# Reading a minibinder interface, mutation by mutation

The starting design is an 88-residue helical minibinder, and its target is a CENP-V/GFA domain-containing protein from Roseobacteraceae.

Target sequence, possibly one domain of the protein: MALDVSGKCMCGAVSYSASVAEPELGACHCSMCRRWSGGVYLGVAIKPDAIRFEGNDNIQVFKSSPWAERAFCKTCGSNLYYRVTAPGEHHGIYHIGAGTMDDQKGLTLSQQLFIDQKPSGYSFAETTTDLTQAQVEALFGGAAET

Starting binder: GDKRLTREERRELAQMGVKLALKLVEKGDREARRLLREVRRHYFRALEGGARAAEALMRIFVEAARHVGEDPEEFRRKFERIIRAVRQ

Predicted starting complex, target first:
Amino acid sequence: MALDVSGKCMCGAVSYSASVAEPELGACHCSMCRRWSGGVYLGVAIKPDAIRFEGNDNIQVFKSSPWAERAFCKTCGSNLYYRVTAPGEHHGIYHIGAGTMDDQKGLTLSQQLFIDQKPSGYSFAETTTDLTQAQVEALFGGAAET
Amino acid sequence: GDKRLTREERRELAQMGVKLALKLVEKGDREARRLLREVRRHYFRALEGGARAAEALMRIFVEAARHVGEDPEEFRRKFERIIRAVRQ
Repeated sequence: MALDVSGKCMCGAVSYSASVAEPELGACHCSMCRRWSGGVYLGVAIKPDAIRFEGNDNIQVFKSSPWAERAFCKTCGSNLYYRVTAPGEHHGIYHIGAGTMDDQKGLTLSQQLFIDQKPSGYSFAETTTDLTQAQVEALFGGAAET
Repeated sequence: GDKRLTREERRELAQMGVKLALKLVEKGDREARRLLREVRRHYFRALEGGARAAEALMRIFVEAARHVGEDPEEFRRKFERIIRAVRQ
């Protein structure tokens, strides 16, 4: 069942509203996500036609790889999303940071990506589908999700 | 619309796909590459859809399992259980 969500950066200069088709969280443990977020990145996949932003002039985009870009608020530094730019089935999909959402009720952790890169000092309690880097690359055709 | 897979059923389907996709990459021959494209094409749609999308993916899984030396009946039995539950 689809879930309507809203969120914003820390200062409020950027906000969004969206409809999440599958209300699930994904955890990404890859080194790029860890450097970017300061920890595990918990994201929600949202199709490009299902999200609308306000305050676009305040969104700073960084092309983090040949296949993805990452965005943050240029006023307060809040990370907002990474977005798949590689051609293919996942092109244009936003991975919104769950911490930017006004309310995360209804979201459940369903998968962990790059589990072989997860630091050993913590674990999630939820039962999840865990994918190593090789498994991510096998299903997604490379590093498109990072 | 159609009945949707439960979270547990989606997890089982995802685990089958994850296992088979990696084995197809390791096998690497022309047929494995064809099957991998079919897995990738249908995997995410099946996890979002109902019984029909899951049936299409299941046929691909059985063929892939046979090609990579996994037991295709194991995959078919799991799939039939999931589909029967969704269709009730």

The binder lays its first two helices against the target. Its Val18, Ala21, Leu22, Val25 and Tyr43 gather around the target helix running from Ala134 to Phe140, while its Arg40 hydrogen-bonds to that helix's backbone. Farther out, binder Arg4, Arg10 and Glu48 form salt bridges with target Glu22, Glu24 and Lys47, respectively.

Structures and binding effects here are computed rather than measured, with outcomes reflecting how a structure prediction model rates the interface. Every mutation is in the binder, and each variant builds on the baseline, the best design so far.

## 1. Glu48Ile

Problem: What happens when Glu48Ile makes an acidic loop residue hydrophobic?

Solution: The variant ranks about the same, and the baseline stays. The salt bridge to target Lys47 gives way to packing against target Glu22. Among other shifts, binder Arg45 pairs with target Glu89, which may offset the loss.

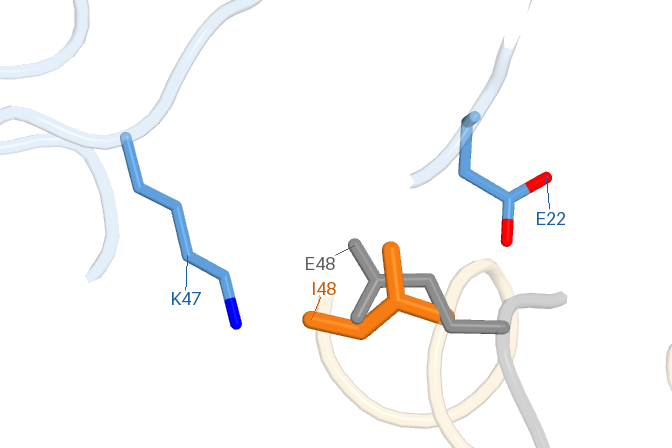
Glu48Ile, with the old side chain in gray, the new one in orange, and target Glu22 and Lys47 in blue. Only one of the repeated predictions is pictured each time, with dashes for its possible hydrogen bonds; the text follows the consensus of the predictions, so the two can differ.

## 2. Arg4Lys and Glu48Asp

Problem: Do Arg4Lys and Glu48Asp, two loop mutations that preserve charge, make a difference?

Solution: Predicted affinity is essentially unchanged, so neither is kept. Asp48 retains the salt bridge to target Lys47, but Lys4 only grazes target Glu22. A new bridge from binder Arg7 to target Glu24 may compensate.

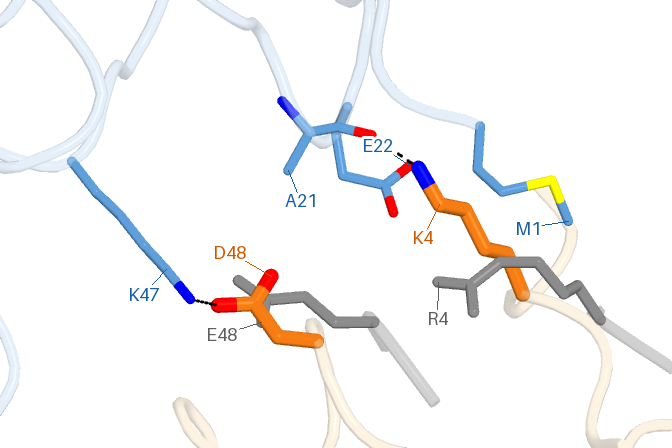
Arg4Lys and Glu48Asp with target Met1, Ala21, Glu22 and Lys47.

## 3. Tyr43Ile

Problem: How does Tyr43Ile, which trades a ring for a branched chain in helix 2, fare?

Solution: It ranks lower and is dropped. Tyrosine rests against target Leu139, whereas isoleucine hardly reaches that residue or target Phe140. A hydrophobic side chain seems insufficient here without the right length and shape.

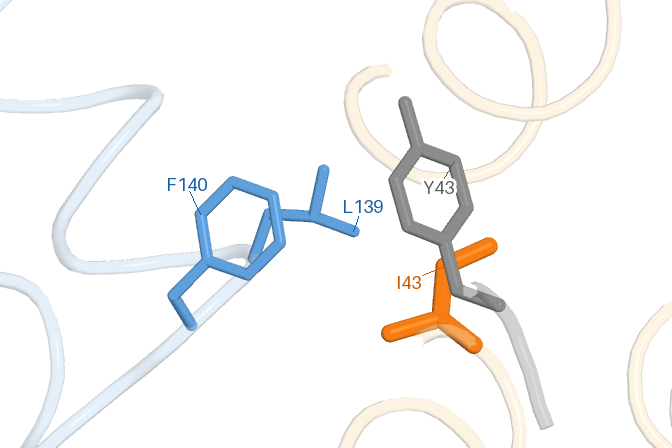
Tyr43Ile beside target Leu139 and Phe140.

## 4. Val18Asn and Leu22Tyr

Problem: What do Val18Asn and Leu22Tyr do together in helix 1?

Solution: The variant is far less likely to bind, by the model. In the baseline, Val18 sits against target Leu131, Gln135 and Leu139, and Leu22 against target Ala134 and Gln135. The variant cannot be placed reliably. A polar amide among leucines and a bulky ring against the target helix are both plausible causes.

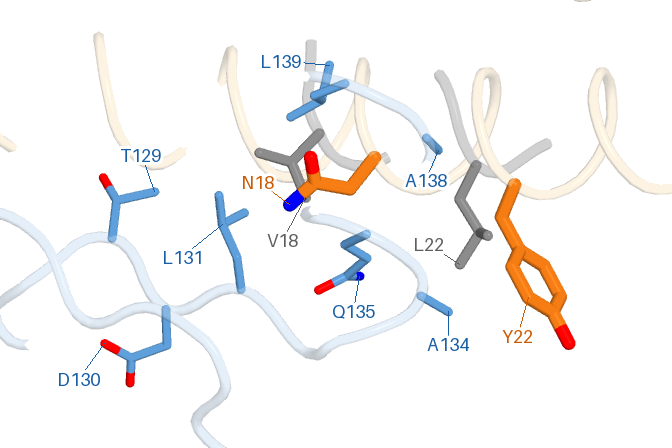
Val18Asn and Leu22Tyr with target residues including Leu131, Ala134, Gln135 and Leu139.

## 5. Leu36Gly and Arg40Lys

Problem: How does the design respond to Leu36Gly and Arg40Lys in helix 2?

Solution: Predicted affinity is lower, and the binding geometry becomes uncertain. Baseline Leu36 only brushes target Ala138, but Arg40 hydrogen-bonds to the backbone of target Glu137 and Ala138. Lysine may be unable to reproduce those bonds, and glycine may loosen the helix; the two effects cannot be separated.

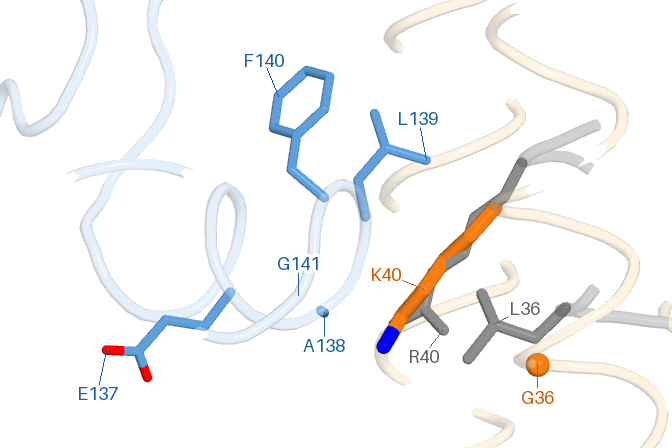
Leu36Gly and Arg40Lys with target Glu137 through Gly141.

## 6. Ala14Leu

Problem: What follows when Ala14Leu enlarges a side chain in helix 1?

Solution: The variant ranks far higher and becomes the baseline. Alanine scarcely reaches target Thr129, while leucine settles against target Gln111, Thr129 and Phe140. It probably fills spare room between the target's strands and helix, extending the hydrophobic patch one turn from binder Val18.

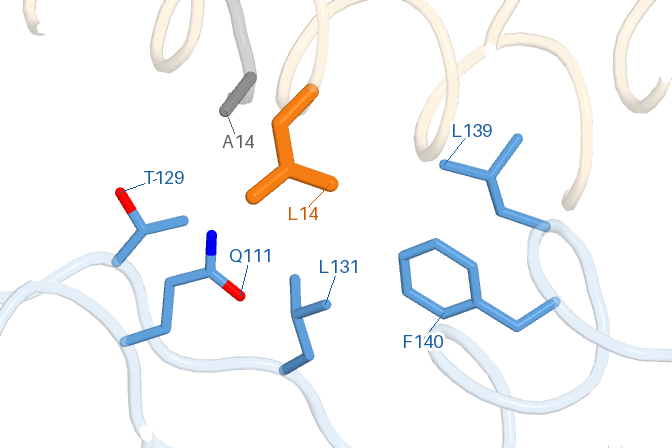
Ala14Leu among target Gln111, Thr129, Leu131, Leu139 and Phe140.

## 7. Tyr43Phe

Problem: Does it matter that Tyr43Phe removes a hydroxyl from helix 2?

Solution: Predicted affinity is lower, so tyrosine stays. Both rings lean on target Leu139, and the contacts do not explain the difference.

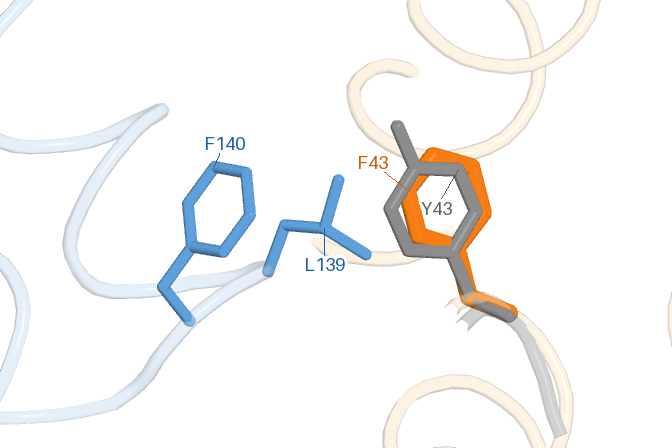
Tyr43Phe next to target Leu139 and Phe140.

## 8. Glu48Asp and Phe79Val

Problem: What comes of pairing Glu48Asp in the loop with Phe79Val in helix 4?

Solution: By the model, this variant is more likely to bind, and both mutations join the baseline. Asp48 preserves the salt bridge to target Lys47, while position 79 has no consistent target contact before or after. Binder Arg7 gains packing against target Glu24, but the cause of the improvement is unclear, and neither mutation can take sole credit.

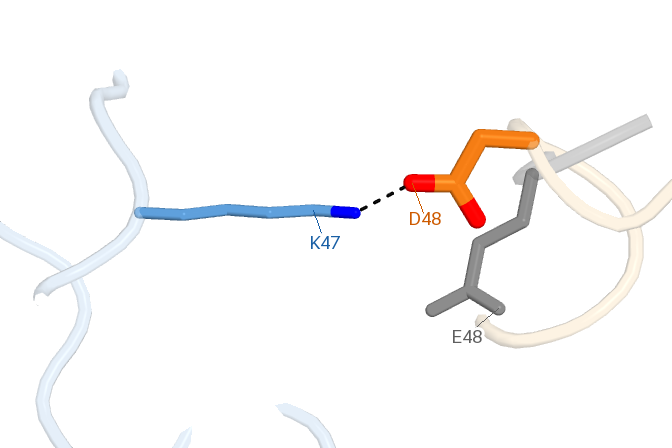
Glu48Asp with target Lys47.

## 9. Asp48Thr and Met58Ala

Problem: Where does Asp48Thr, combined with Met58Ala in helix 3, leave the design?

Solution: It ranks about level with the baseline and is not adopted. Threonine gives up the salt bridge to target Lys47, again suggesting that this pairing is dispensable. Position 58 makes no lasting target contact, and binder Arg7 shifts from target Glu24 to target Leu109 and Ser110.

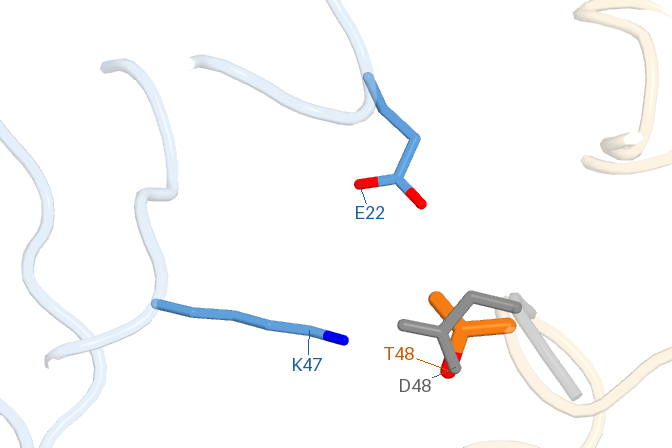
Asp48Thr with target Glu22 and Lys47.

## 10. Arg10His and Ala21Val

Problem: What is the effect of Arg10His and Ala21Val, both in helix 1?

Solution: Predicted affinity is far lower, and the model finds no dependable arrangement for the complex. Baseline Arg10 forms salt bridges with target Glu22 and Glu24, which a shorter, mostly neutral histidine would struggle to match. Binder Ala21 lies against target Ala138 and Leu139, where valine may be too bulky. Either mutation could be responsible.

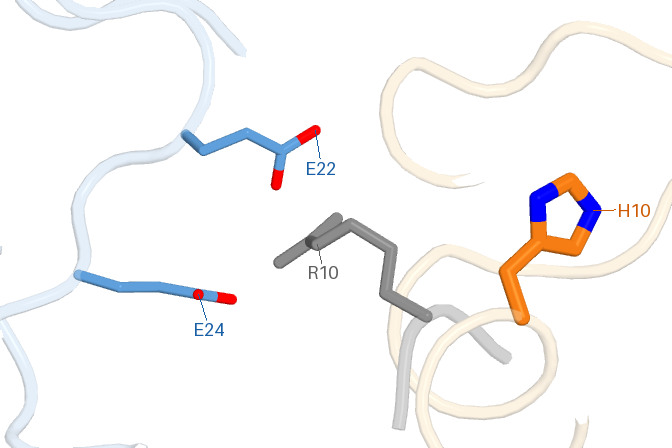
Arg10His with target Glu22 and Glu24.

## 11. Leu36Phe and Asp48His

Problem: How do Leu36Phe and Asp48His, which add rings to helix 2 and the following loop, compare?

Solution: The variant ranks far lower. Phe36 now presses on target Ala138, while binder Val25 loses that contact and binder Arg40 swaps its backbone bonds at target Glu137 and Ala138 for target Leu139. The phenyl ring may be crowding its neighbors. His48 also loses the bridge to target Lys47, a loss tolerated earlier, although histidine could still contribute.

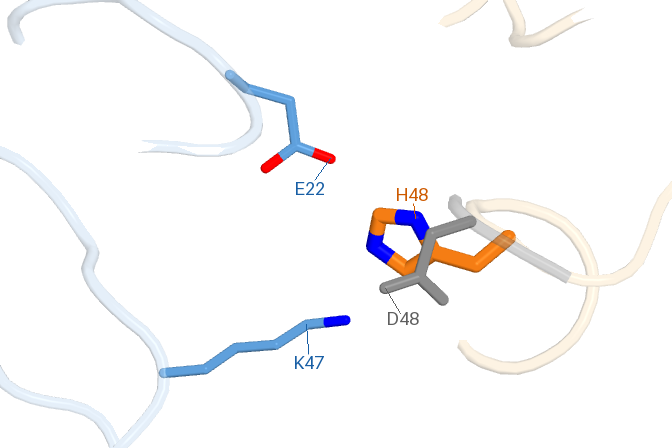
Asp48His with target Glu22 and Lys47.

## 12. Arg4Trp and Leu22Asn

Problem: What happens with Arg4Trp in the opening loop and Leu22Asn in helix 1?

Solution: The model rates this variant less likely to bind. Trp4 lies against target Met1 and Ala21, which the baseline arginine only skims. However, Asn22 gives up leucine's packing against target Ala134, Gln135 and Ala138, and that loss may outweigh anything gained in the loop.

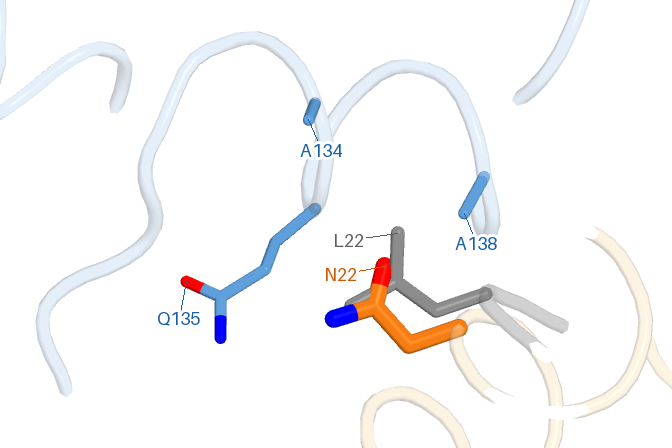
Leu22Asn beside target Ala134, Gln135 and Ala138.

## 13. Gln15Leu and Leu22Val

Problem: How does helix 1 take to Gln15Leu and Leu22Val?

Solution: Predicted affinity is higher, and both mutations enter the baseline. The contacts offer little explanation: Leu15 only grazes target Thr129, binder Leu14 loses its packing there, and Val22 keeps just target Gln135 from leucine's former partners. Leucine's tendency to form helices may help at position 15, but neither mutation is tested alone.

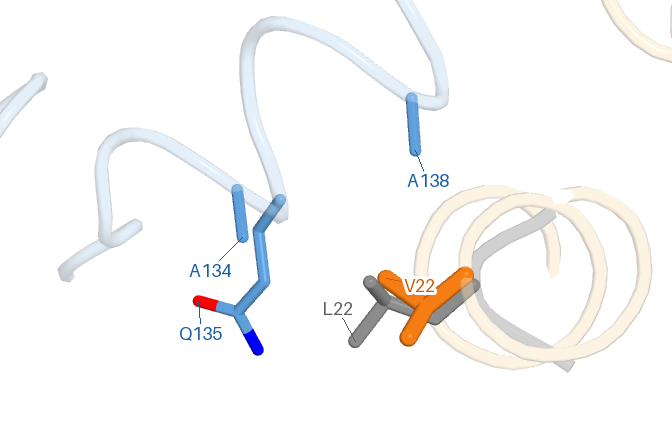
Leu22Val beside target Ala134, Gln135 and Ala138.

## 14. Tyr43Ile

Problem: What does Tyr43Ile do on the updated baseline?

Solution: It ranks lower again. Tyrosine now contacts both target Leu139 and Phe140, while isoleucine holds only the former, and binder Leu14 loses touch with target Leu131. Reach may matter, though it cannot explain why phenylalanine also falls short.

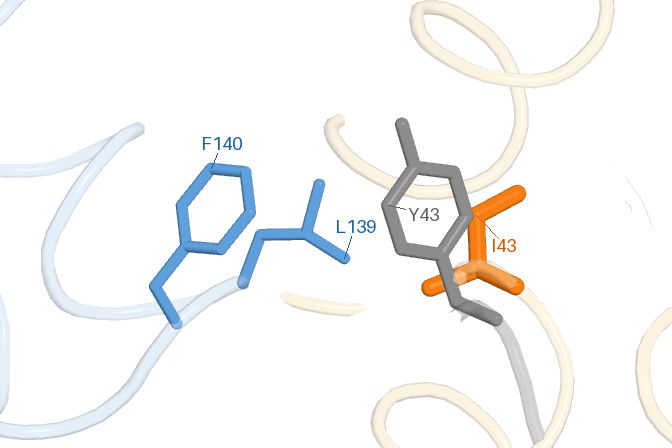
Tyr43Ile with target Leu139 and Phe140.

## 15. Arg40Met

Problem: What if Arg40Met puts a long but uncharged side chain in helix 2?

Solution: Binding is far less likely, by the model. Methionine still lies against target Leu139, but arginine's hydrogen bonds to the backbone of target Glu137, Ala138 and Gly141 disappear. Arginine probably caps the end of the target helix, where exposed carbonyls welcome a positively charged donor. This lone mutation makes a clearer case for Arg40 than variant 5 does.

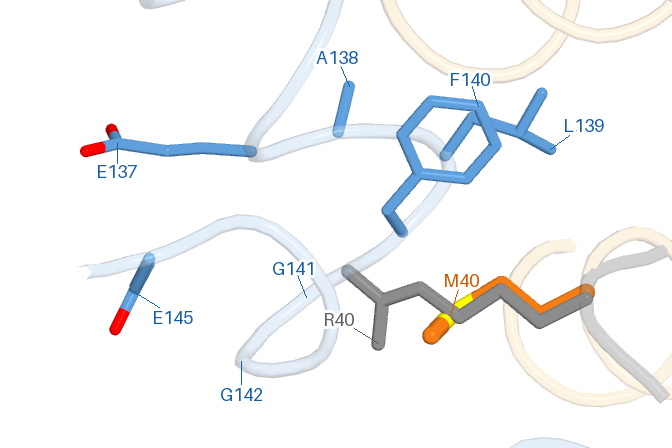
Arg40Met with target Glu137 through Gly142, and Glu145.

## 16. Arg11Gly and Asp48Glu

Problem: What results from Arg11Gly in helix 1 alongside Asp48Glu in the loop?

Solution: Predicted affinity is lower. Gly11 loses arginine's hydrogen bond to target Thr129, whereas Glu48 keeps the bridge to target Lys47. The missing bond and glycine's flexibility are reasonable suspects, but Asp48Glu also undoes part of variant 8.

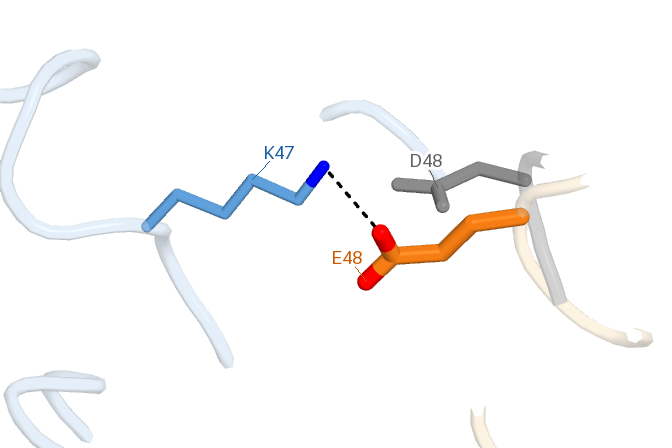
Asp48Glu with target Lys47.

## 17. Asp48Thr and Ile60Ala

Problem: How does Asp48Thr fare together with Ile60Ala in helix 3?

Solution: The variant is about as likely to bind, by the model, and the baseline stands. The salt bridge to target Lys47 fades to a glancing contact, and neither side chain at position 60 steadily engages the target.

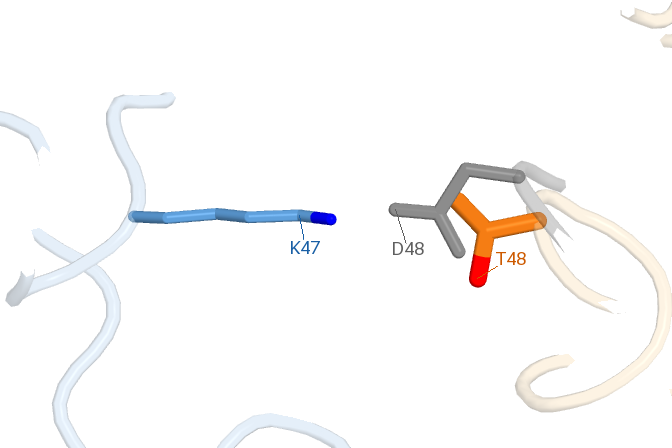
Asp48Thr with target Lys47.

## The highest-ranked design

Variant 13 is the best overall. It carries Ala14Leu, Gln15Leu, Leu22Val, Glu48Asp and Phe79Val, ranks far higher than the start, and has a confidently predicted interface.

Final binder: GDKRLTREERRELLLMGVKLAVKLVEKGDREARRLLREVRRHYFRALDGGARAAEALMRIFVEAARHVGEDPEEFRRKVERIIRAVRQ

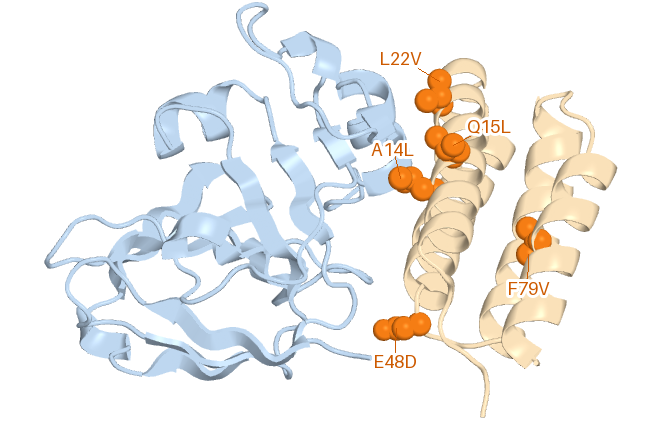
The final complex, with the target in pale blue, the binder in pale orange, and side chains that differ from the start as orange spheres.

## What this target wants from a binder

The predictions favor a hydrophobic face against target Leu131 and the target helix from Ala134 to Phe140. Binder Leu14, Val18, Ala21, Val22 and Val25 supply it, with leucine at 14 giving the clearest gain. On helix 2, they favor Arg40 for backbone hydrogen bonds, and Tyr43 over either isoleucine or phenylalanine.

Around that center, the best design sets binder Arg4, Arg7 and Arg10 against acidic target Glu22 and Glu24, and binder Arg11 against target Thr129. Binder position 48 is more forgiving: aspartate pairs with target Lys47, yet variants with threonine or isoleucine hold their rank.

Above all, the predictions argue against removing the hydrogen-bond donor at binder position 40. With less certainty, because these mutations come in pairs, they also disfavor asparagine at 18 or 22, extra bulk at 21, 22 or 36, histidine at 10, and glycine within the binder's contact helices.